An aspartate on a β-strand, placing a negative charge right beside an oily phenylalanine, is the most distinctive residue of this site on methylmalonyl-CoA mutase from Pseudomonadota. Loops and short helices make up much of the surrounding surface, and the binder is a helical miniprotein of 79 residues.

The target sequence, which may be a single domain of the enzyme, is: MMQPKGSILELCQVVRDMELALDHWTRVMGAGPFFVFDVPVLPGQIYRGAPTQVAMKVAFGFSGGLLIELLQQTNDGPSVFTEMLDRYGEGYHHVMLRIPYDDGVARLSGEGYAMAFSGRMPSGERFALFDTREGNGGYVELMEISTAMEALLDRMHAAHCAWDGIDRPVRSIADLG

The starting binder is: GVEELEAAVARGEEYLDALEEAIDEVRRRLVEEDPDDPELLAELAAVRDAWATAKVFHRFTNDALIRELRREAAEEERR

A model of the two together, with the target as the first chain:
């Protein structure tokens, strides 16, 4: 069962070398299979109040009910990912809370945290990362999770549940369609 | 509801069209500039991957719309 609504659904690692990270997370951590795709620069990305252009390679794989994201920024656009890499190196970057987007924005803003990065998925769903480093380090992501995204999460989770830990640990997101 | 799903389907179609245009543009640049340019080849692979991803999302969005239309039709028959 995936992490329930109201909880942490996703943990994201920012990585310098996707192939090394995929090997570690599948072979050593037992997460997977991972589904890999490129995210091109999308319009509307805002980093600390200014437009930015962020492109990245991402990989998603389950570890039990928890979604693991491996994220490698592939360009030089200013972002919450490069600011963390520059200061702390690769590793834990954020969690995503599985709560309604506007409730999350109200909660995190109400605690005094800044929305450091925001944008939209190609299908229109909002996402944001809040800078929560003053609290306990890292960032917190909020996302409008659509019905289509829920279906894809279910497919990736089912692949994890059926996976023997060995066969085809790295796959294309197109394989889910 | 149906209106929101129809809008999401339309946005998905627009995004797929934009990705197909981007693929065509990178292919044109490969022919006109350097067919072995490693940056252009990497960009083509990235845009093709984004297109394949978008196709999967679009299918799931379309399935959600069809399911909602069937639900509404079933409710009308019960009236």

All the structures and binding effects described here come from computational prediction, with nothing measured at the bench.

Round 1 tries R11L/Y15W/A46V, and the variant underperforms the starting design in silico. Binder positions 11 and 15 sit on the first helix and position 46 on the second. Together the changes remove a positive charge and add hydrophobic bulk. Neither design settles into a reliable position on the target, so there are no contacts to explain the drop or to single out a culprit. The starting design remains the current lead.

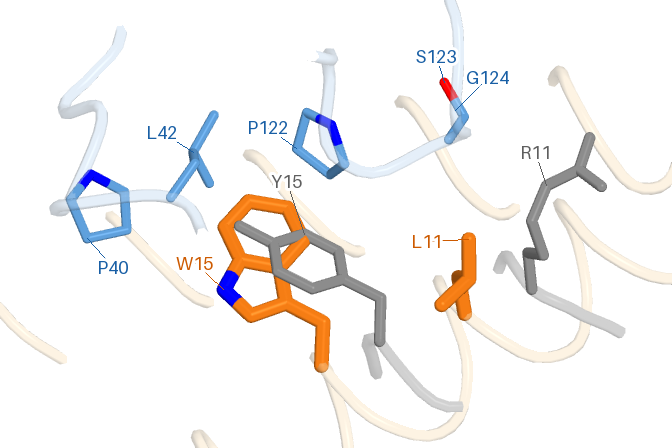
Binder changes Y15W and R11L near target Pro40, Leu42, Pro122, Ser123 and Gly124, with old side chains in gray, new ones in orange and target residues in blue. Throughout, dashed lines are the polar contacts of just the one model drawn; the text follows the consensus of the predictions, so the two can differ.

Round 2 makes A46R alone, and computed binding goes up. The binder now has a credible docking position, with its Arg46 just brushing target Asp38. A long, positively charged side chain is a natural neighbor for a carboxylate, so attraction between the two may help orient the second helix, although the contact is too light to make that certain. A46R is kept.

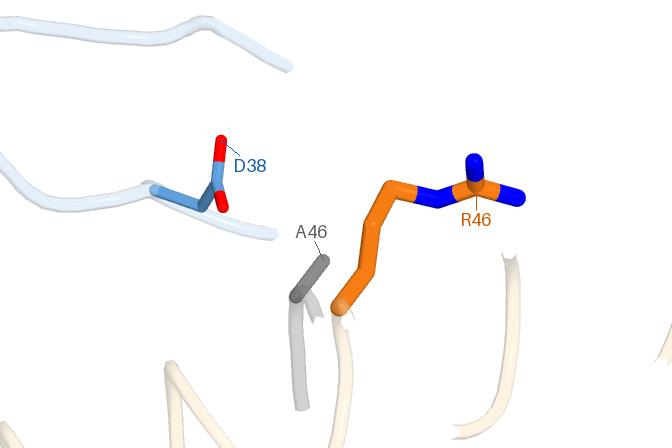
Binder change A46R beside target Asp38.

With A8R in round 3, the design is predicted to bind more tightly. On the first helix, binder Ala8 only grazes target Ser123. Arginine reaches further, lying against Ser123 and Glu125 and forming a salt bridge with the latter, while binder Val56 gains a contact with target Leu176. Both the length and the charge seem to suit this polar, acidic patch, and A8R joins the current lead.

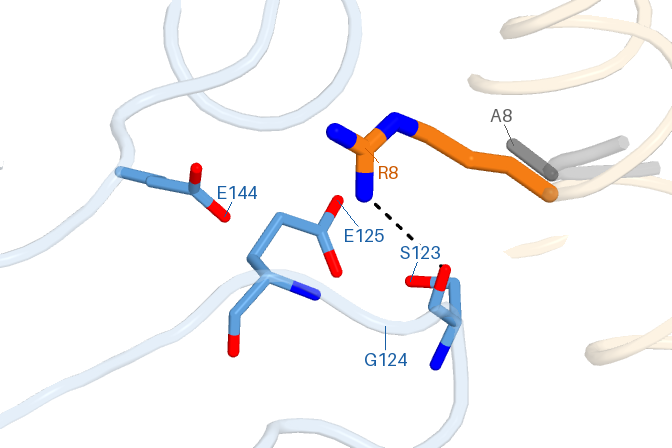
Binder change A8R with target Ser123, Gly124, Glu125 and Glu144.

The change in round 4, F60V, is expected to hurt. Binder Phe60, on the second helix, spreads its ring across Ala148, Ala151, Leu152 and Arg155 of a target helix. Valine still reaches Ala148 and Leu152 but loses the others, and binder Val56 comes away from Leu176. Since valine is hydrophobic too, the likely issue is size: it cannot cover the surface that the ring does. Phe60 stays.

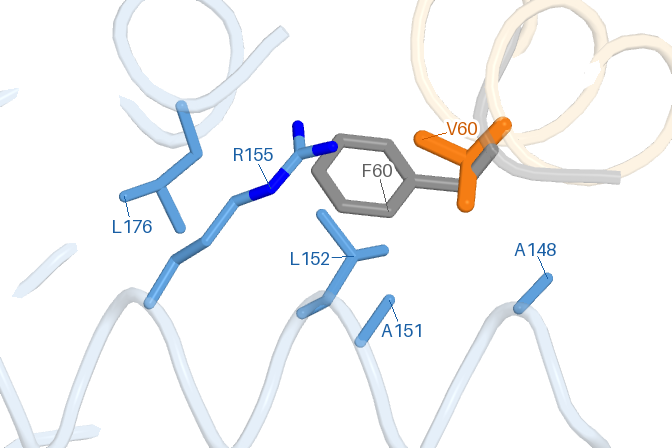
Binder change F60V among target Ala148, Ala151, Leu152, Arg155 and Leu176.

Round 5 tests A52E, which leaves computed binding about where it was. Binder Ala52 sits on the second helix, making only glancing contact with target Ala174, and the glutamate finds no stable partner. The contact between binder Val56 and target Leu176 also disappears, without evident cost. This looks like an edge position with room for a charge, and the current lead is unchanged.

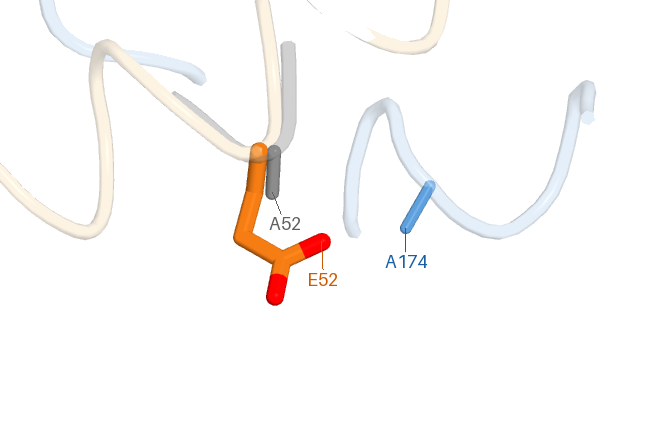
Binder change A52E near target Ala174.

In round 6, Y15R/R46F/F57Y is predicted to bind far more weakly. In the current lead, binder Tyr15 rests on target Leu42 and Pro122, Arg46 is near Asp38, and Phe57 lies against Leu152. The variant has no dependable docking position at all. Each change has a plausible cost: a charge on a hydrophobic patch, a lost positive charge beside an acid, and a hydroxyl next to a leucine. Because they arrive together, the blame cannot be divided, and all three are dropped.

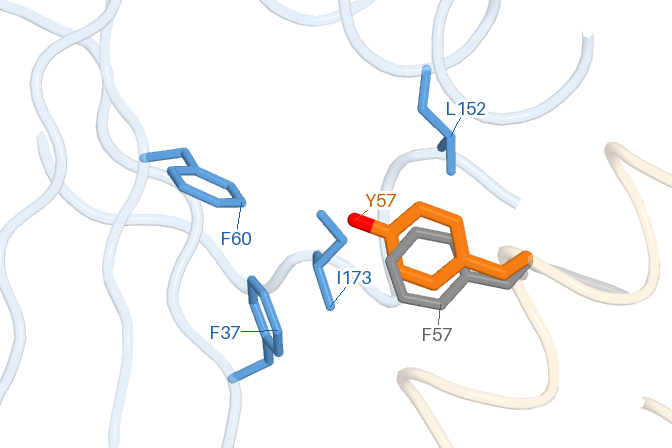
Binder change F57Y, with the variant overlaid on the earlier design's pose, near the target's Phe37, Phe60, Leu152 and Ile173.

Round 7 brings T61Q, which outperforms the current lead in silico. Binder Thr61, on the second helix, hardly reaches target Ala148. The longer glutamine sits against that alanine and hydrogen-bonds to Ser123 and Glu125, as an amide that can both donate and accept is well equipped to do. Binder Arg8 loses its salt bridge to Glu125, but the new interactions apparently more than compensate. T61Q is carried forward.

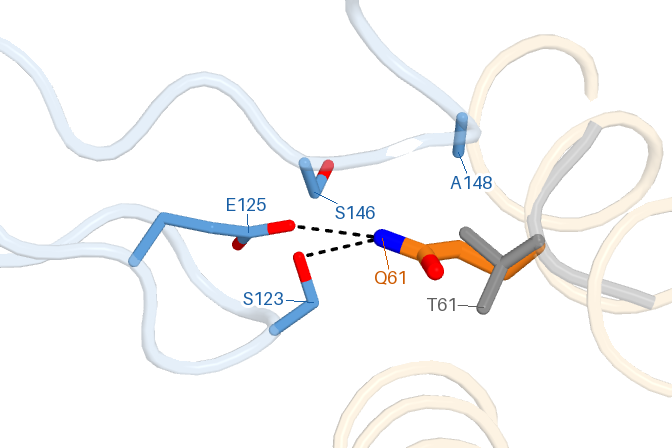
Binder change T61Q with target Ser123, Glu125, Ser146 and Ala148.

D49S, in round 8, makes no real difference to predicted binding. Binder Asp49, on the second helix, presses against target Asp38 and hydrogen-bonds to its backbone, at the price of bringing two negative charges together. Serine removes that repulsion and stays snug against Asp38, but trades the backbone hydrogen bond for one to the side chain. The gain and loss may simply cancel, and the current lead keeps Asp49.

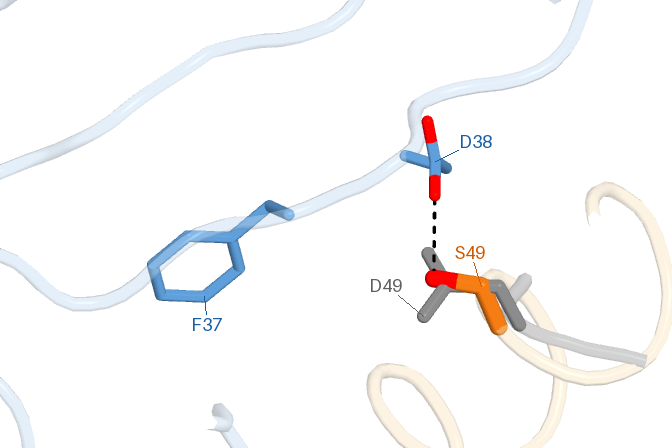
Binder change D49S next to target Phe37 and Asp38.

Round 9 tries T53F, and computed binding goes down. Binder Thr53, one helical turn from Asp49, nestles against target Phe37 and Ile173. The much larger phenylalanine ends up on a different patch, made of Val39, Pro40, Leu42, Met121 and Pro122. Binder Arg8 gains a salt bridge to Glu144 and Phe57 reaches Met121, but the hydrogen bonds from binder Arg11 to the Ser123 backbone and from Asp49 to the Asp38 backbone are lost. Fitting the ring in seems to cost the binder these anchors, and the variant is set aside.

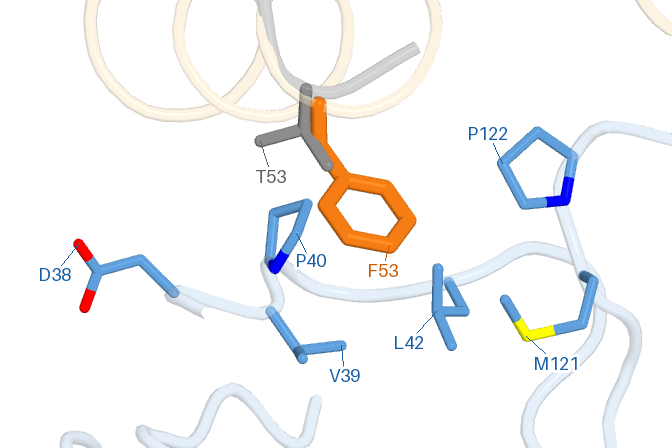
Binder change T53F, with the old binder overlaid on the new pose, near target Asp38, Val39, Pro40, Leu42, Met121 and Pro122.

For D63R in round 10, the prediction is essentially flat. Binder Asp63, further along the second helix, has no consistent contact with the target. Arginine puts a positive charge near target Arg155, which would normally be unfavorable, though flexible surface side chains may be able to avoid each other. Asp63 is retained.

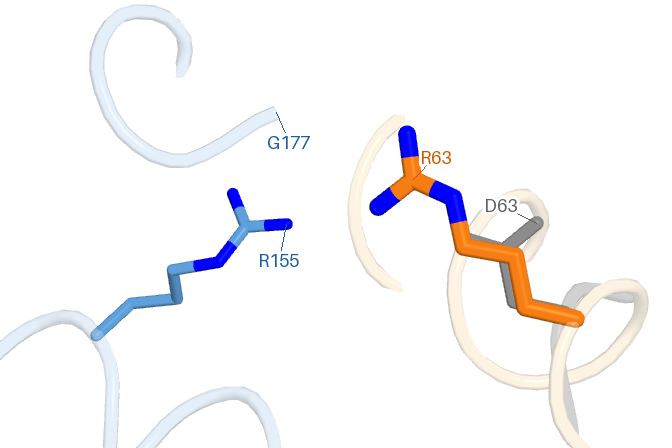
Binder change D63R near target Arg155 and Gly177.

Round 11 introduces G12H, and the variant performs much like the current lead in silico. Binder Gly12, on the first helix, makes no lasting target contact, and histidine only skims Pro122 and Ser123. There is evidently space for a ring here, but perhaps too little contact to gain from it. The change is not adopted.

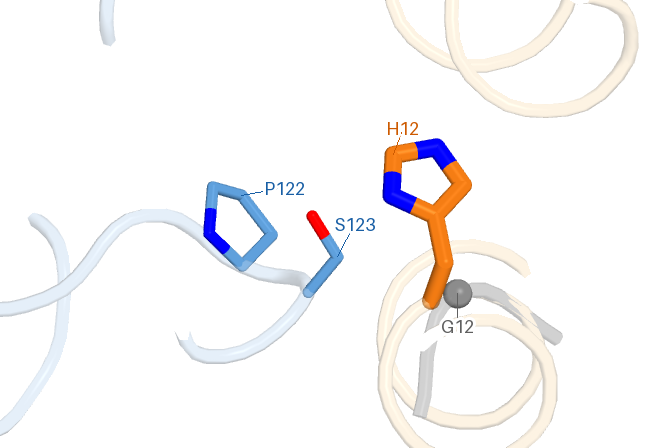
Binder change G12H beside target Pro122 and Ser123.

With D49N in round 12, the design is predicted to bind more weakly. Like serine, asparagine removes the charge repulsion with target Asp38 and hydrogen-bonds to its side chain instead of its backbone. Unlike serine, it also loses the close packing against that residue. Neutralizing binder position 49 is therefore not enough, and a snug fit probably matters too. Asp49 stays.

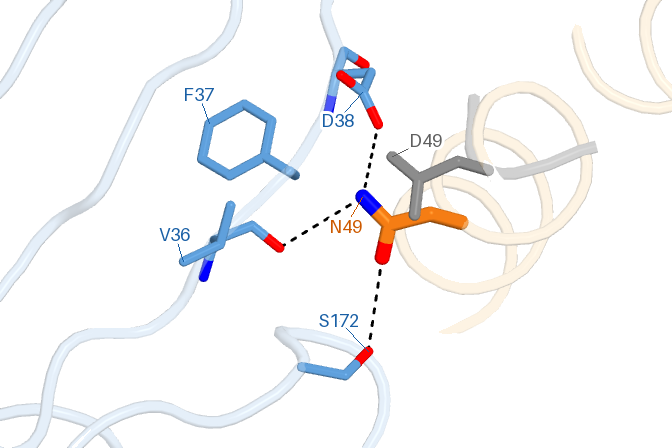
Binder change D49N with target Val36, Phe37, Asp38 and Ser172.

Round 13 combines D49S/A52E/T53F, and computed binding goes up sharply. Binder Ser49 now hydrogen-bonds to both the backbone and the side chain of target Asp38, without Asp49's repulsion. Phe53 keeps the Phe37 and Ile173 contacts that threonine had and extends to Leu152, while Glu52 lightly touches Ile173 and Ala174. Elsewhere, binder Arg46 settles against Asp38 and Phe57 reaches Met121.

Tried singly, two of these changes are neutral and T53F is expected to hurt, so the benefit appears to depend on the combination. One reading is that the small serine lets the helix sit where the ring can enter the hydrophobic patch around Phe37, though a role for Glu52 cannot be excluded. All three go into the current lead.

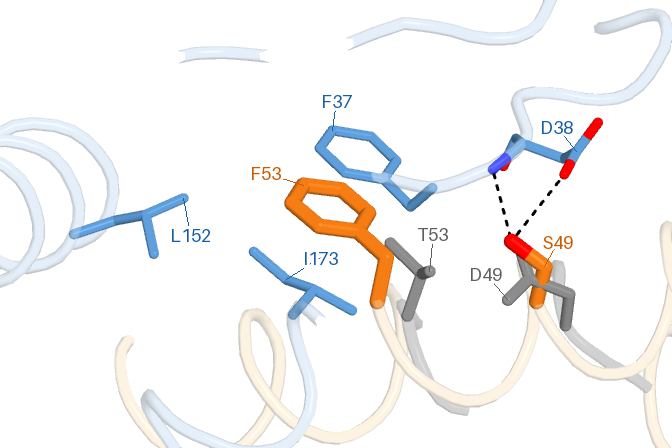
Binder changes T53F and D49S with target Phe37, Asp38, Leu152 and Ile173.

Round 14 tests R46F by itself, and it underperforms badly in silico. Binder Arg46 lies against target Asp38. Phenylalanine keeps that contact and even adds Pro40, but it offers the carboxylate no opposite charge, and binder Phe57 loses Met121. Together with the predicted gain over alanine in round 2, this suggests that charge matters more here than bulk. Arg46 is kept.

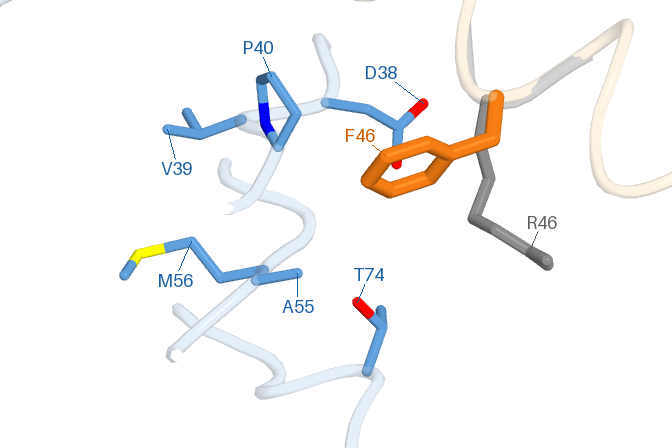
Binder change R46F with the target's Asp38, Val39, Pro40, Ala55, Met56 and Thr74.

R8N, in round 15, is expected to hurt a great deal. Where binder Arg8 lies firmly on target Ser123 and Glu125, the shorter, neutral asparagine only grazes them and Ser146, and the whole binder shifts. Its Tyr15 slides from Leu42 to Pro43, Phe53 picks up Val39 and Pro40, Arg46 leaves Asp38, and Ser49 loses its backbone hydrogen bond. Even without its earlier salt bridge, Arg8 seems to hold the binder in register, and it stays.

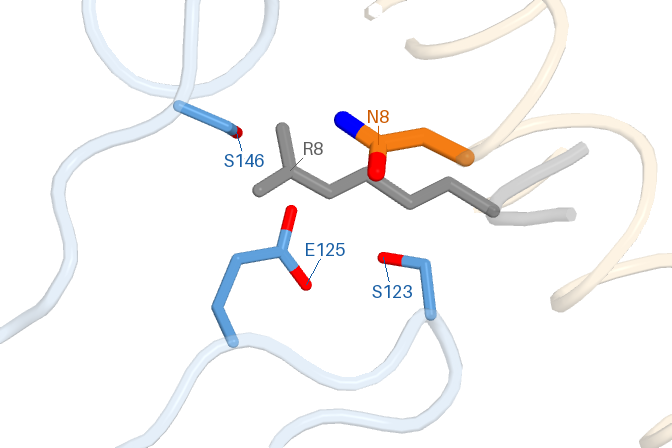
Binder change R8N near target Ser123, Glu125 and Ser146.

Round 16 makes R11K, and the design is predicted to bind much more weakly. Binder Arg11, on the first helix, lies against target Ser123 and hydrogen-bonds to its backbone. Lysine preserves the charge and the packing but loses the hydrogen bond. That points to the reach and geometry of arginine's flat guanidinium group as the important features, and Arg11 is retained.

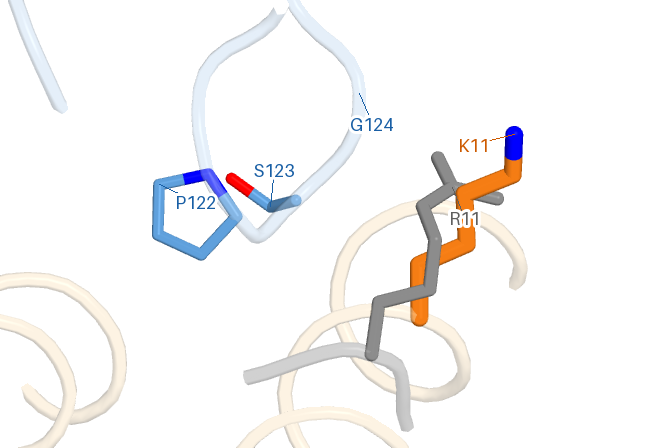
Binder change R11K beside target Pro122, Ser123 and Gly124.

The best design overall is the one from round 13, carrying A8R/A46R/D49S/A52E/T53F/T61Q. It far outperforms the start in silico and has a confidently modelled interface.

Its sequence is: GVEELEARVARGEEYLDALEEAIDEVRRRLVEEDPDDPELLAELARVRSAWEFAKVFHRFQNDALIRELRREAAEEERR

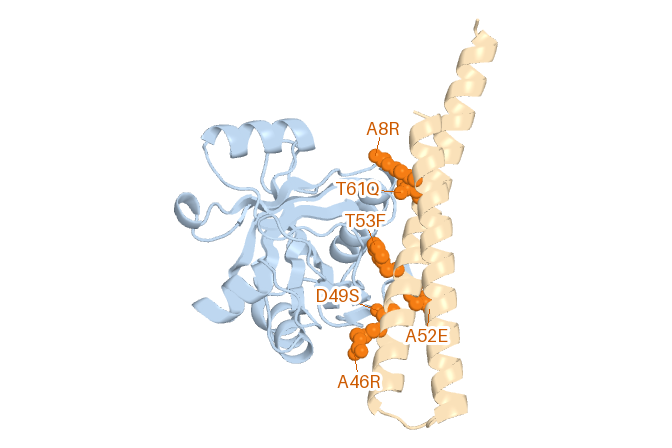
The whole final complex, with the target in pale blue, the binder in pale orange and the side chains that differ from the start as orange spheres.

For this target, the predictions favor an aromatic center flanked by polar anchors. In the center, binder Phe53 covers target Phe37, Leu152 and Ile173, Phe57 meets Met121, Ala148 and Met149, and Phe60 spans the helix from Ala148 to Arg155. Binder Tyr15 on target Leu42 and Pro122, and Val56 on Leu176, extend that hydrophobic surface. On one flank, target Asp38 is best served by arginine at binder position 46 and a small hydrogen-bonding serine at 49. On the other, target Ser123 and Glu125 call for long polar side chains, namely binder Arg8, Arg11 and Gln61.

The predictions argue against shortening binder Arg8, swapping Arg11 for lysine, putting phenylalanine at 46 or asparagine at 49, and shrinking Phe60. Binder positions 12, 52 and 63 tolerate the single changes tried, with no computed gain. A ring at 53 is favored only alongside Ser49 and Glu52, so it is best judged together with its neighbors on the helix.